# Nanobody edits against the mRNA interferase PemK

The target was the mRNA interferase PemK from Pseudomonadota.

Target sequence: MRGDLVTVAMQGDFGKPRPALVIQANQFSEHTSVTVLPVTSTLVAAPLLRITVQPTAENGLQKPSQVMLDKTMTLKREKIGPTFGHIGVDSMVEVERCLAVFLGIAN

Starting nanobody, numbered sequentially: EVQLVESGGGLVQPGGSLRLSCAASGFALGWYNMSWVRQAPGKGLEWIGRIGPFGGTYYNPSLESLVTISRDNSKNTLYLQMNSLRAEDTATYYCAREDGGKFSPYSVDGLDVWGQGTTVTVSS

All structures and binding changes were predicted and scored by computer, not measured at the bench.

## Step 1: P53S

P53S, in CDR2, was predicted to diminish binding sharply. Proline had rested against the target's T7 and F84, whereas serine only grazed them. A small polar side chain was probably a poor substitute for the nonpolar ring, which may also have held the loop in shape. The starting design remained the incumbent.

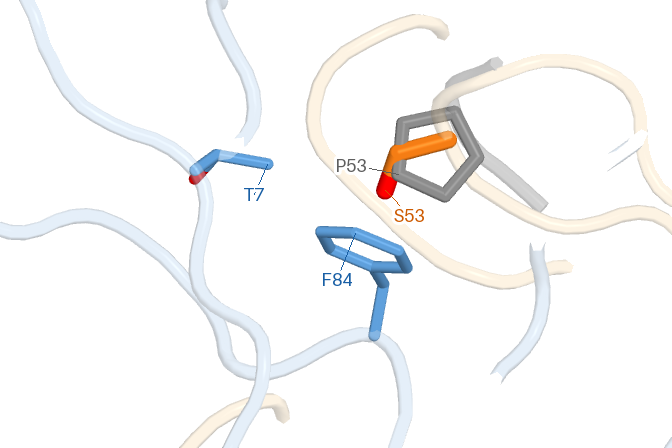
P53S beside target T7 and F84, with the old side chain in gray, the new one in orange and target residues in blue. The close-ups each come from a single predicted structure, whose polar contacts are dashed; the description keeps to bonds found in a majority of the models.

## Step 2: R50L and P53Y

The CDR2 pair R50L and P53Y was far inferior by the score and was dropped. In the incumbent, R50 hydrogen-bonded to the backbone of target A57, which a leucine side chain cannot do. Tyrosine may also have been too bulky for proline's place against target T7 and F84. The variant could not be placed reliably on PemK, so both explanations remained conjecture.

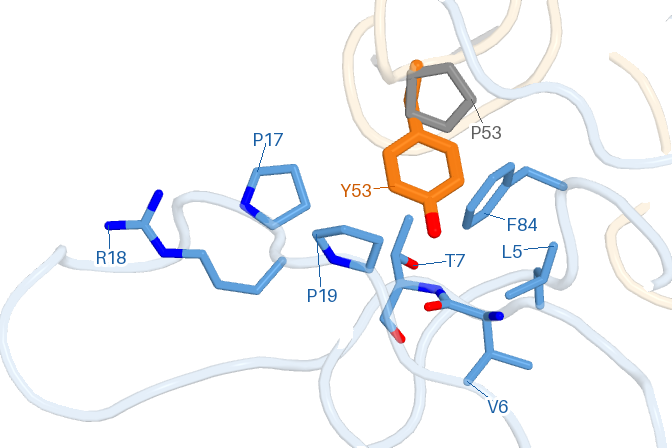
P53Y laid onto the earlier design's pose, among target residues including T7, P17, P19 and F84.

## Step 3: Y32W and G55T

Combining Y32W in CDR1 with G55T in CDR2 was predicted to impair binding, and neither was kept. Tryptophan lay against target P82 as tyrosine had, and threonine, like glycine, hardly reached target Q62. These similar contacts did not explain the decline.

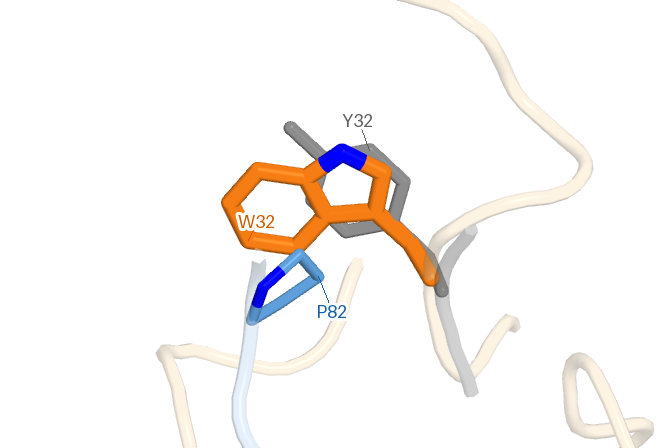
Y32W next to target P82.

## Step 4: W31Y and G100K

With W31Y in CDR1 and G100K in CDR3, the design was inferior to the incumbent by the score. Tyrosine retained target T7, A9, P17 and P82 and added a hydrogen bond to the G15 backbone, but lost V8, K16 and G81. Lysine leaned on target P82, while the hydrogen bonds from glycine's backbone to target T83 disappeared. Either the smaller ring or the lost backbone pairing could have been responsible.

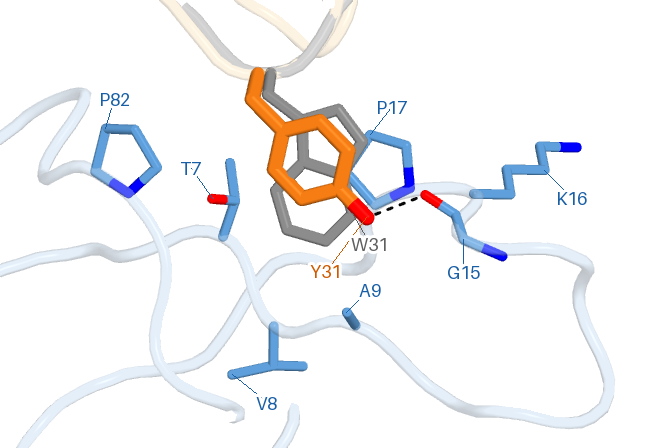
W31Y with target T7, V8, A9, G15, K16, P17 and P82.

## Step 5: G56E

G56E, in CDR2, was predicted to diminish binding and was discarded. Glycine had only skimmed the target loop at G60, L61 and Q62. Glutamate pressed against those residues, and the binder's Y58 lost its hydrogen bond to the target L61 backbone. The extra contact may not have repaid the cost of fitting a long, charged side chain there and partly removing it from water.

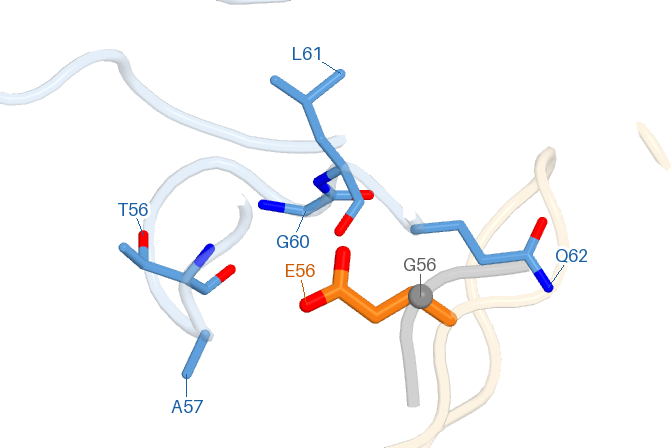
G56E alongside target T56, A57, G60, L61 and Q62.

## Step 6: P53L and G55Q

Together, P53L and G55Q in CDR2 were predicted to impair binding severely. The incumbent kept its proline against target T7 and F84 and its glycine at the fringe of target Q62. No dependable complex emerged for the variant, so its contacts were unknown. Replacing both a proline and a glycine could have reshaped the loop.

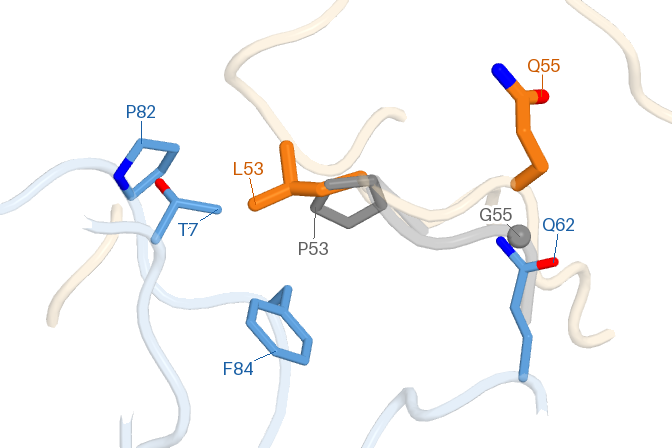
P53L and G55Q with target T7, Q62, P82 and F84.

## Step 7: G56A

G56A, in CDR2, was predicted to boost binding, and this variant became the incumbent. Alanine's methyl group settled against target Q62, while the binder's Y58 switched its hydrogen bond from the backbone of target L61 to that of A57. The L61 bond had also vanished with glutamate, so its loss alone was unlikely to explain that result. The position seemed to suit a small, uncharged addition.

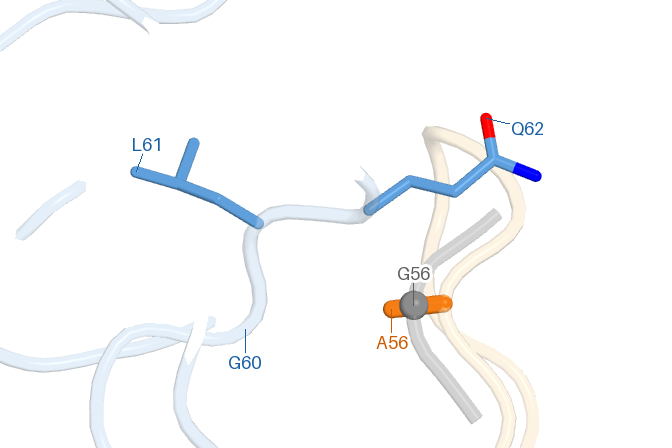
G56A beside target G60, L61 and Q62.

## Step 8: N33W and F103Y

The variant carrying N33W in CDR1 and F103Y in CDR3 was inferior by the score and was set aside. Tryptophan preserved asparagine's contact with target F84, including a hydrogen bond to its backbone, and also reached G60. Tyrosine exchanged phenylalanine's contacts with target E58, F84 and G85 for a hydrogen bond to the A57 backbone.

Elsewhere in the binder, R50 lost its bond to target A57, Y106 moved off that residue, and Y58 stopped resting on target T56. The larger side chains may have unsettled their neighbors, though neither edit could be singled out.

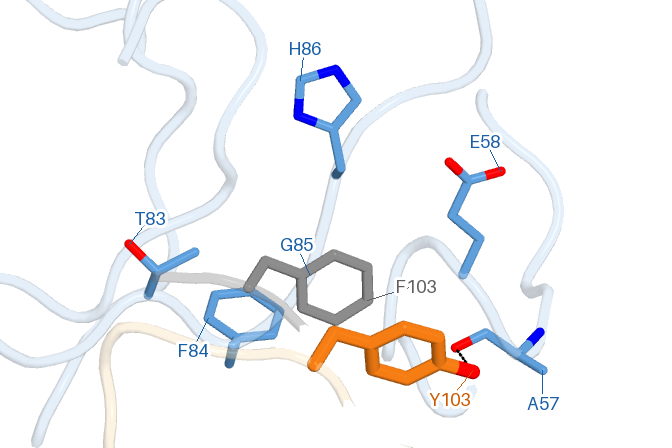
F103Y among target A57, E58 and T83 through H86.

## Step 9: W31L

A large drop in binding was predicted for W31L in CDR1, leaving the incumbent in place. Tryptophan had spanned target T7, V8, A9, P17, G81 and P82, but leucine reached only the prolines. Hydrophobicity alone was apparently insufficient: the broad, flat indole could bridge separate stretches of the target chain that the shorter, branched side chain could not.

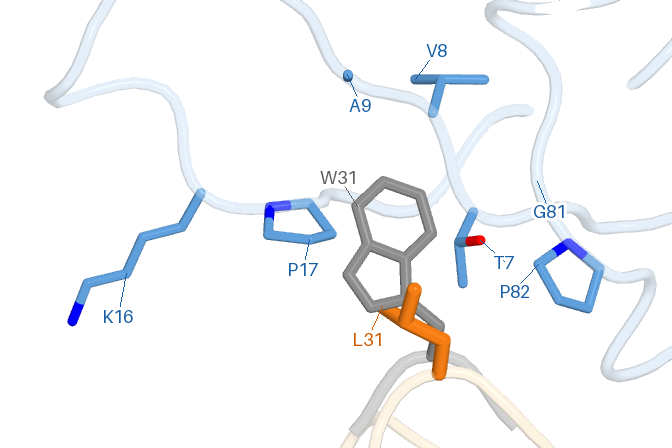
W31L with target T7, V8, A9, K16, P17, G81 and P82.

## Step 10: G30D and G101S

G30D in CDR1 and G101S in CDR3 gave a design superior by the score, and both were carried forward. Aspartate lay against target P17, which glycine had scarcely met, and the backbone of binder W31 gained a hydrogen bond to target T7. Position 101 made no consistent target contact before or after. The contacts suggested a better-seated CDR1, but neither edit was tested alone.

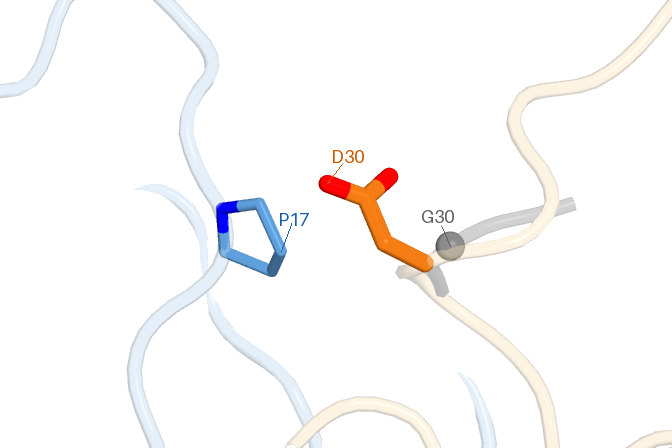
G30D next to target P17.

## Step 11: N33G

The CDR1 edit N33G was predicted to impair binding greatly and was rejected. Asparagine had touched target F84 and hydrogen-bonded to its backbone, whereas glycine held no lasting contact. The binder's R50 and Y58 also lost their bonds to target A57, with Y58 turning to target L61, and binder F103 left target E58. Asparagine's amide probably anchored the binder to the target strand and helped position neighboring loops.

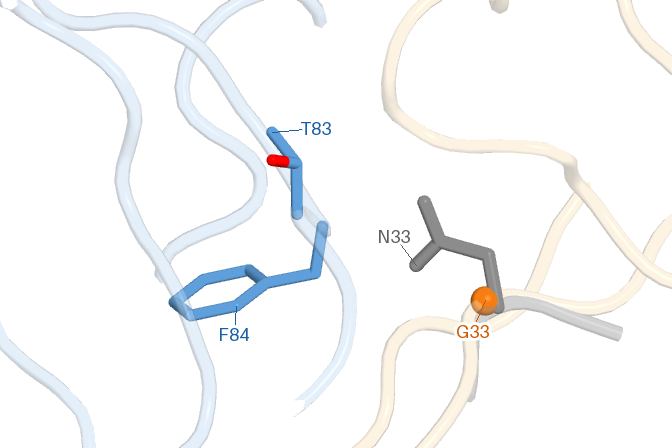
N33G beside target T83 and F84.

## Step 12: D30L and F54I

By the score, D30L in CDR1 with F54I in CDR2 was far inferior to the incumbent. Leucine still met target P17. Isoleucine, however, gave up phenylalanine's contacts with target T7, P17, R18 and P19, keeping F84 and picking up L61.

The binder's W31 lost its backbone bond to target T7 and its contact with G81, while binder P53 reached target P17 and binder Y58 bonded to the target L61 backbone. Removing the aromatic ring from a largely nonpolar patch seemed the likelier cause, although D30L may have contributed.

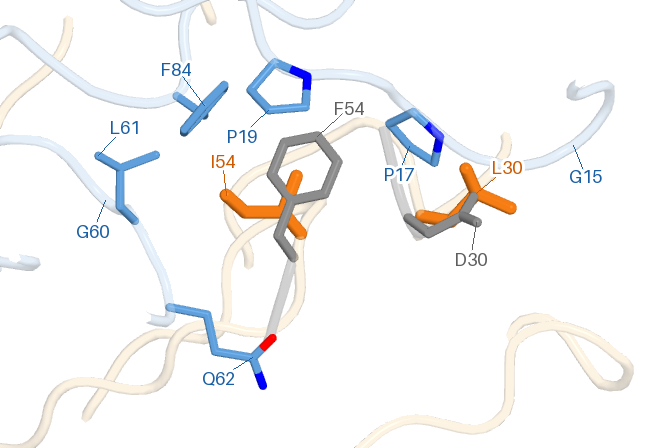
F54I and D30L among target residues including P17, P19, L61 and F84.

## Step 13: P105L

P105L, in CDR3, left predicted binding essentially unchanged and was not adopted. Proline had made no persistent target contact, and leucine reached target A57 and E58. Meanwhile, binder Y106 lost target A57 and binder F103 lost target F84, so the gains and losses may have cancelled.

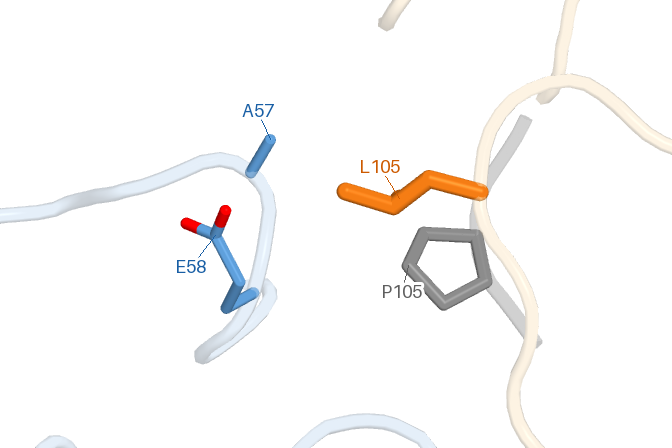
P105L near target A57 and E58.

## Step 14: Y58I and F103S

Pairing Y58I in CDR2 with F103S in CDR3 was predicted to improve binding, making this the new incumbent. Isoleucine stayed against target A57 but gave up tyrosine's contact with T56 and its hydrogen bonds to the backbone of both residues. Serine kept target G85 and traded phenylalanine's packing against E58 and F84 for a hydrogen bond to the F84 backbone.

A small hydroxyl-bearing residue may have suited the target's strand backbone better than a bulky ring. Because the edits arrived together, the gain could be assigned only to the pair.

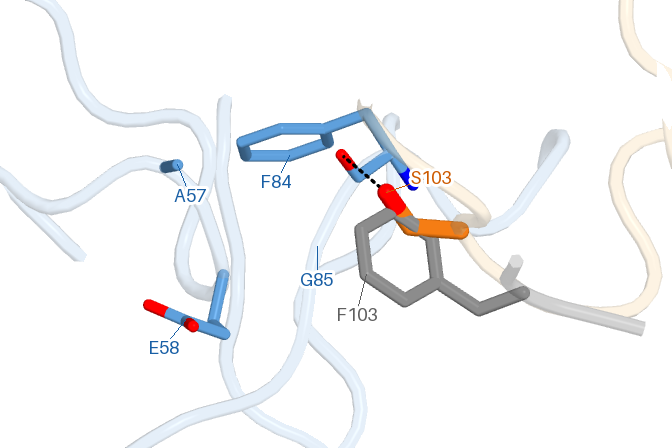
F103S with target A57, E58, F84 and G85.

## Step 15: N33V and P53Q

N33V in CDR1 plus P53Q in CDR2 was predicted to diminish binding drastically, and the incumbent stood. Both original residues had contacted target F84, with proline also meeting T7. Valine lacked asparagine's hydrogen-bonding amide, and glutamine was longer and more polar than proline. Either might have mattered, but the modelled complex was too uncertain to interpret.

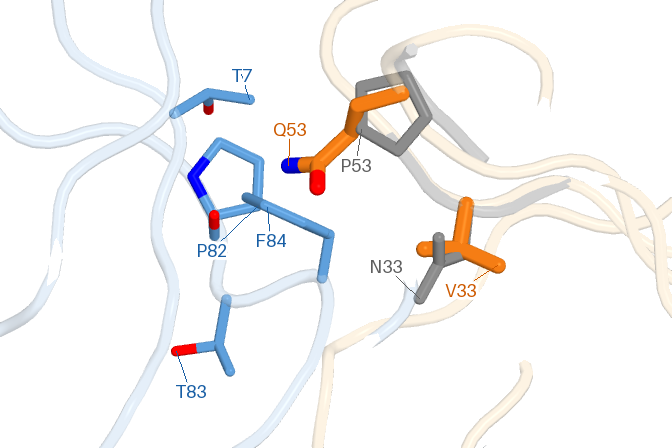
P53Q and N33V laid onto the earlier design's pose, with target T7, P82, T83 and F84.

## Step 16: S107T

The CDR3 edit S107T was about level with the incumbent by the score, so serine stayed. Neither residue engaged the target consistently, which probably left the added methyl group little to influence.

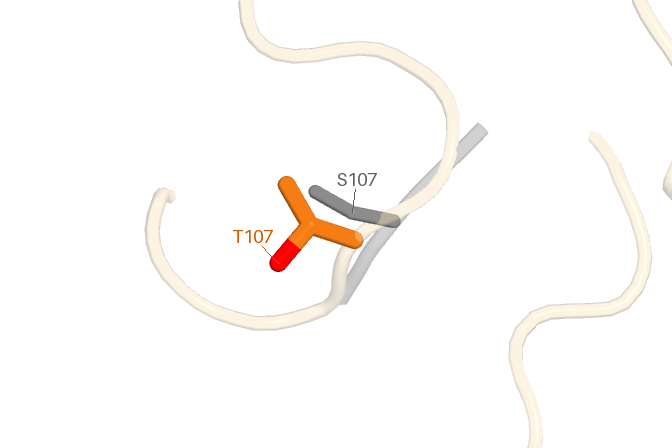
S107T, with no target residue close enough to be drawn.

## Step 17: I58V

Predicted binding hardly moved with I58V in CDR2, and isoleucine was retained. Valine sat against target A57 just as isoleucine had, and binder S103 gained packing against target F84. Either branched nonpolar side chain appeared adequate here.

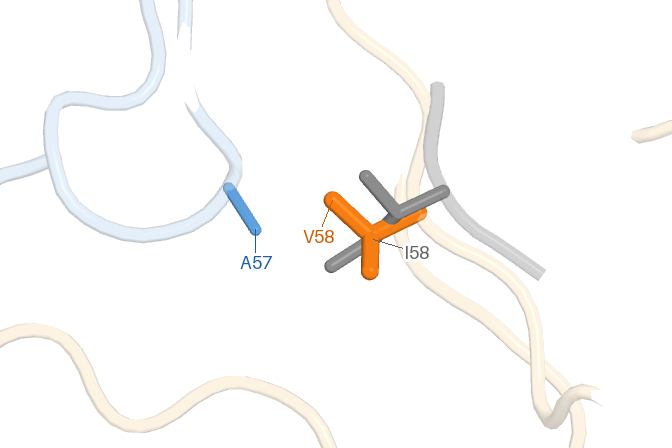
I58V next to target A57.

## Step 18: W31L and N33R

The CDR1 combination of W31L and N33R was far inferior by the score and was not kept. In the incumbent, W31 covered target T7, V8, A9, P17 and G81, and binder N33 bonded to the target F84 backbone. The variant yielded no trustworthy placement from which to read new contacts. W31L alone had already been very costly in an earlier design, so arginine's share was unclear.

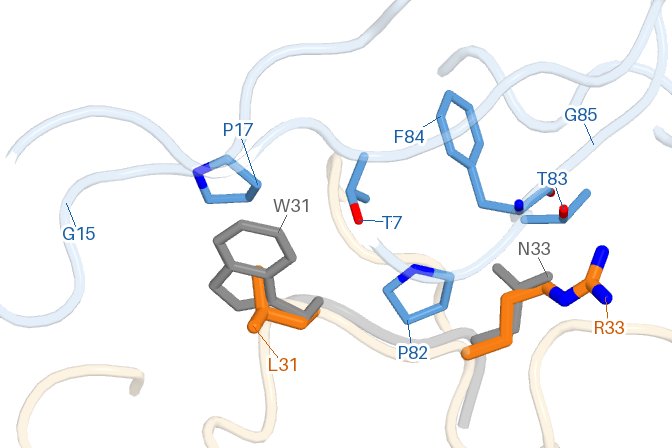
W31L and N33R among target residues including T7, P17, P82 and F84.

## The final design and what the predictions favored

The best design was the incumbent from step 14, carrying G30D, G56A, Y58I, G101S and F103S. It was far superior to the start by the score, and its interface was predicted with confidence.

Final sequence: EVQLVESGGGLVQPGGSLRLSCAASGFALDWYNMSWVRQAPGKGLEWIGRIGPFGATIYNPSLESLVTISRDNSKNTLYLQMNSLRAEDTATYYCAREDGSKSSPYSVDGLDVWGQGTTVTVSS

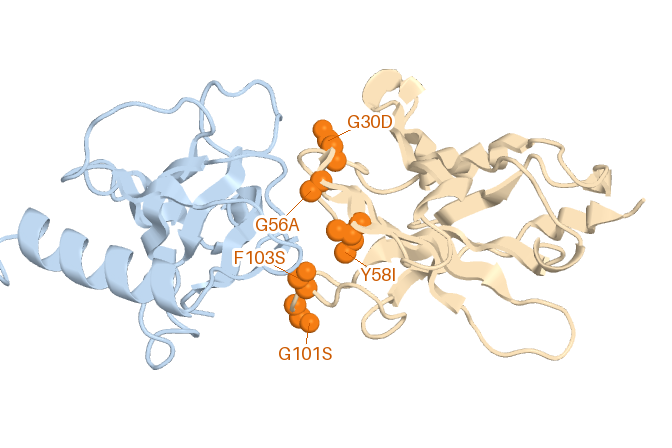
The whole final complex, with the target in pale blue, the binder in pale orange and side chains that differ from the start as orange spheres.

The predictions favored broad aromatic coverage of the target surface around T7 and P17. On the binder, that meant tryptophan at 31 and probably phenylalanine at 54, with a compact proline at 53 against target T7 and F84. They also favored hydrogen bonds to the target backbone at T83 and F84, supplied by the binder's N33, S103 and G100 backbone. Single edits supported W31, N33 and P53 directly, while the evidence for F54, G100 and S103 came from pairs.

Around that core, modest side chains were preferred: alanine at binder position 56 against target Q62, and isoleucine or valine at 58 against target A57. Binder D30, beside target P17, was favored together with S101, and the edits at 105 and 107 made little difference.

The predictions argued against shrinking the binder's W31, replacing P53, removing the N33 amide or putting glutamate at 56. Added bulk offered no predicted benefit when it came at the expense of neighboring contacts.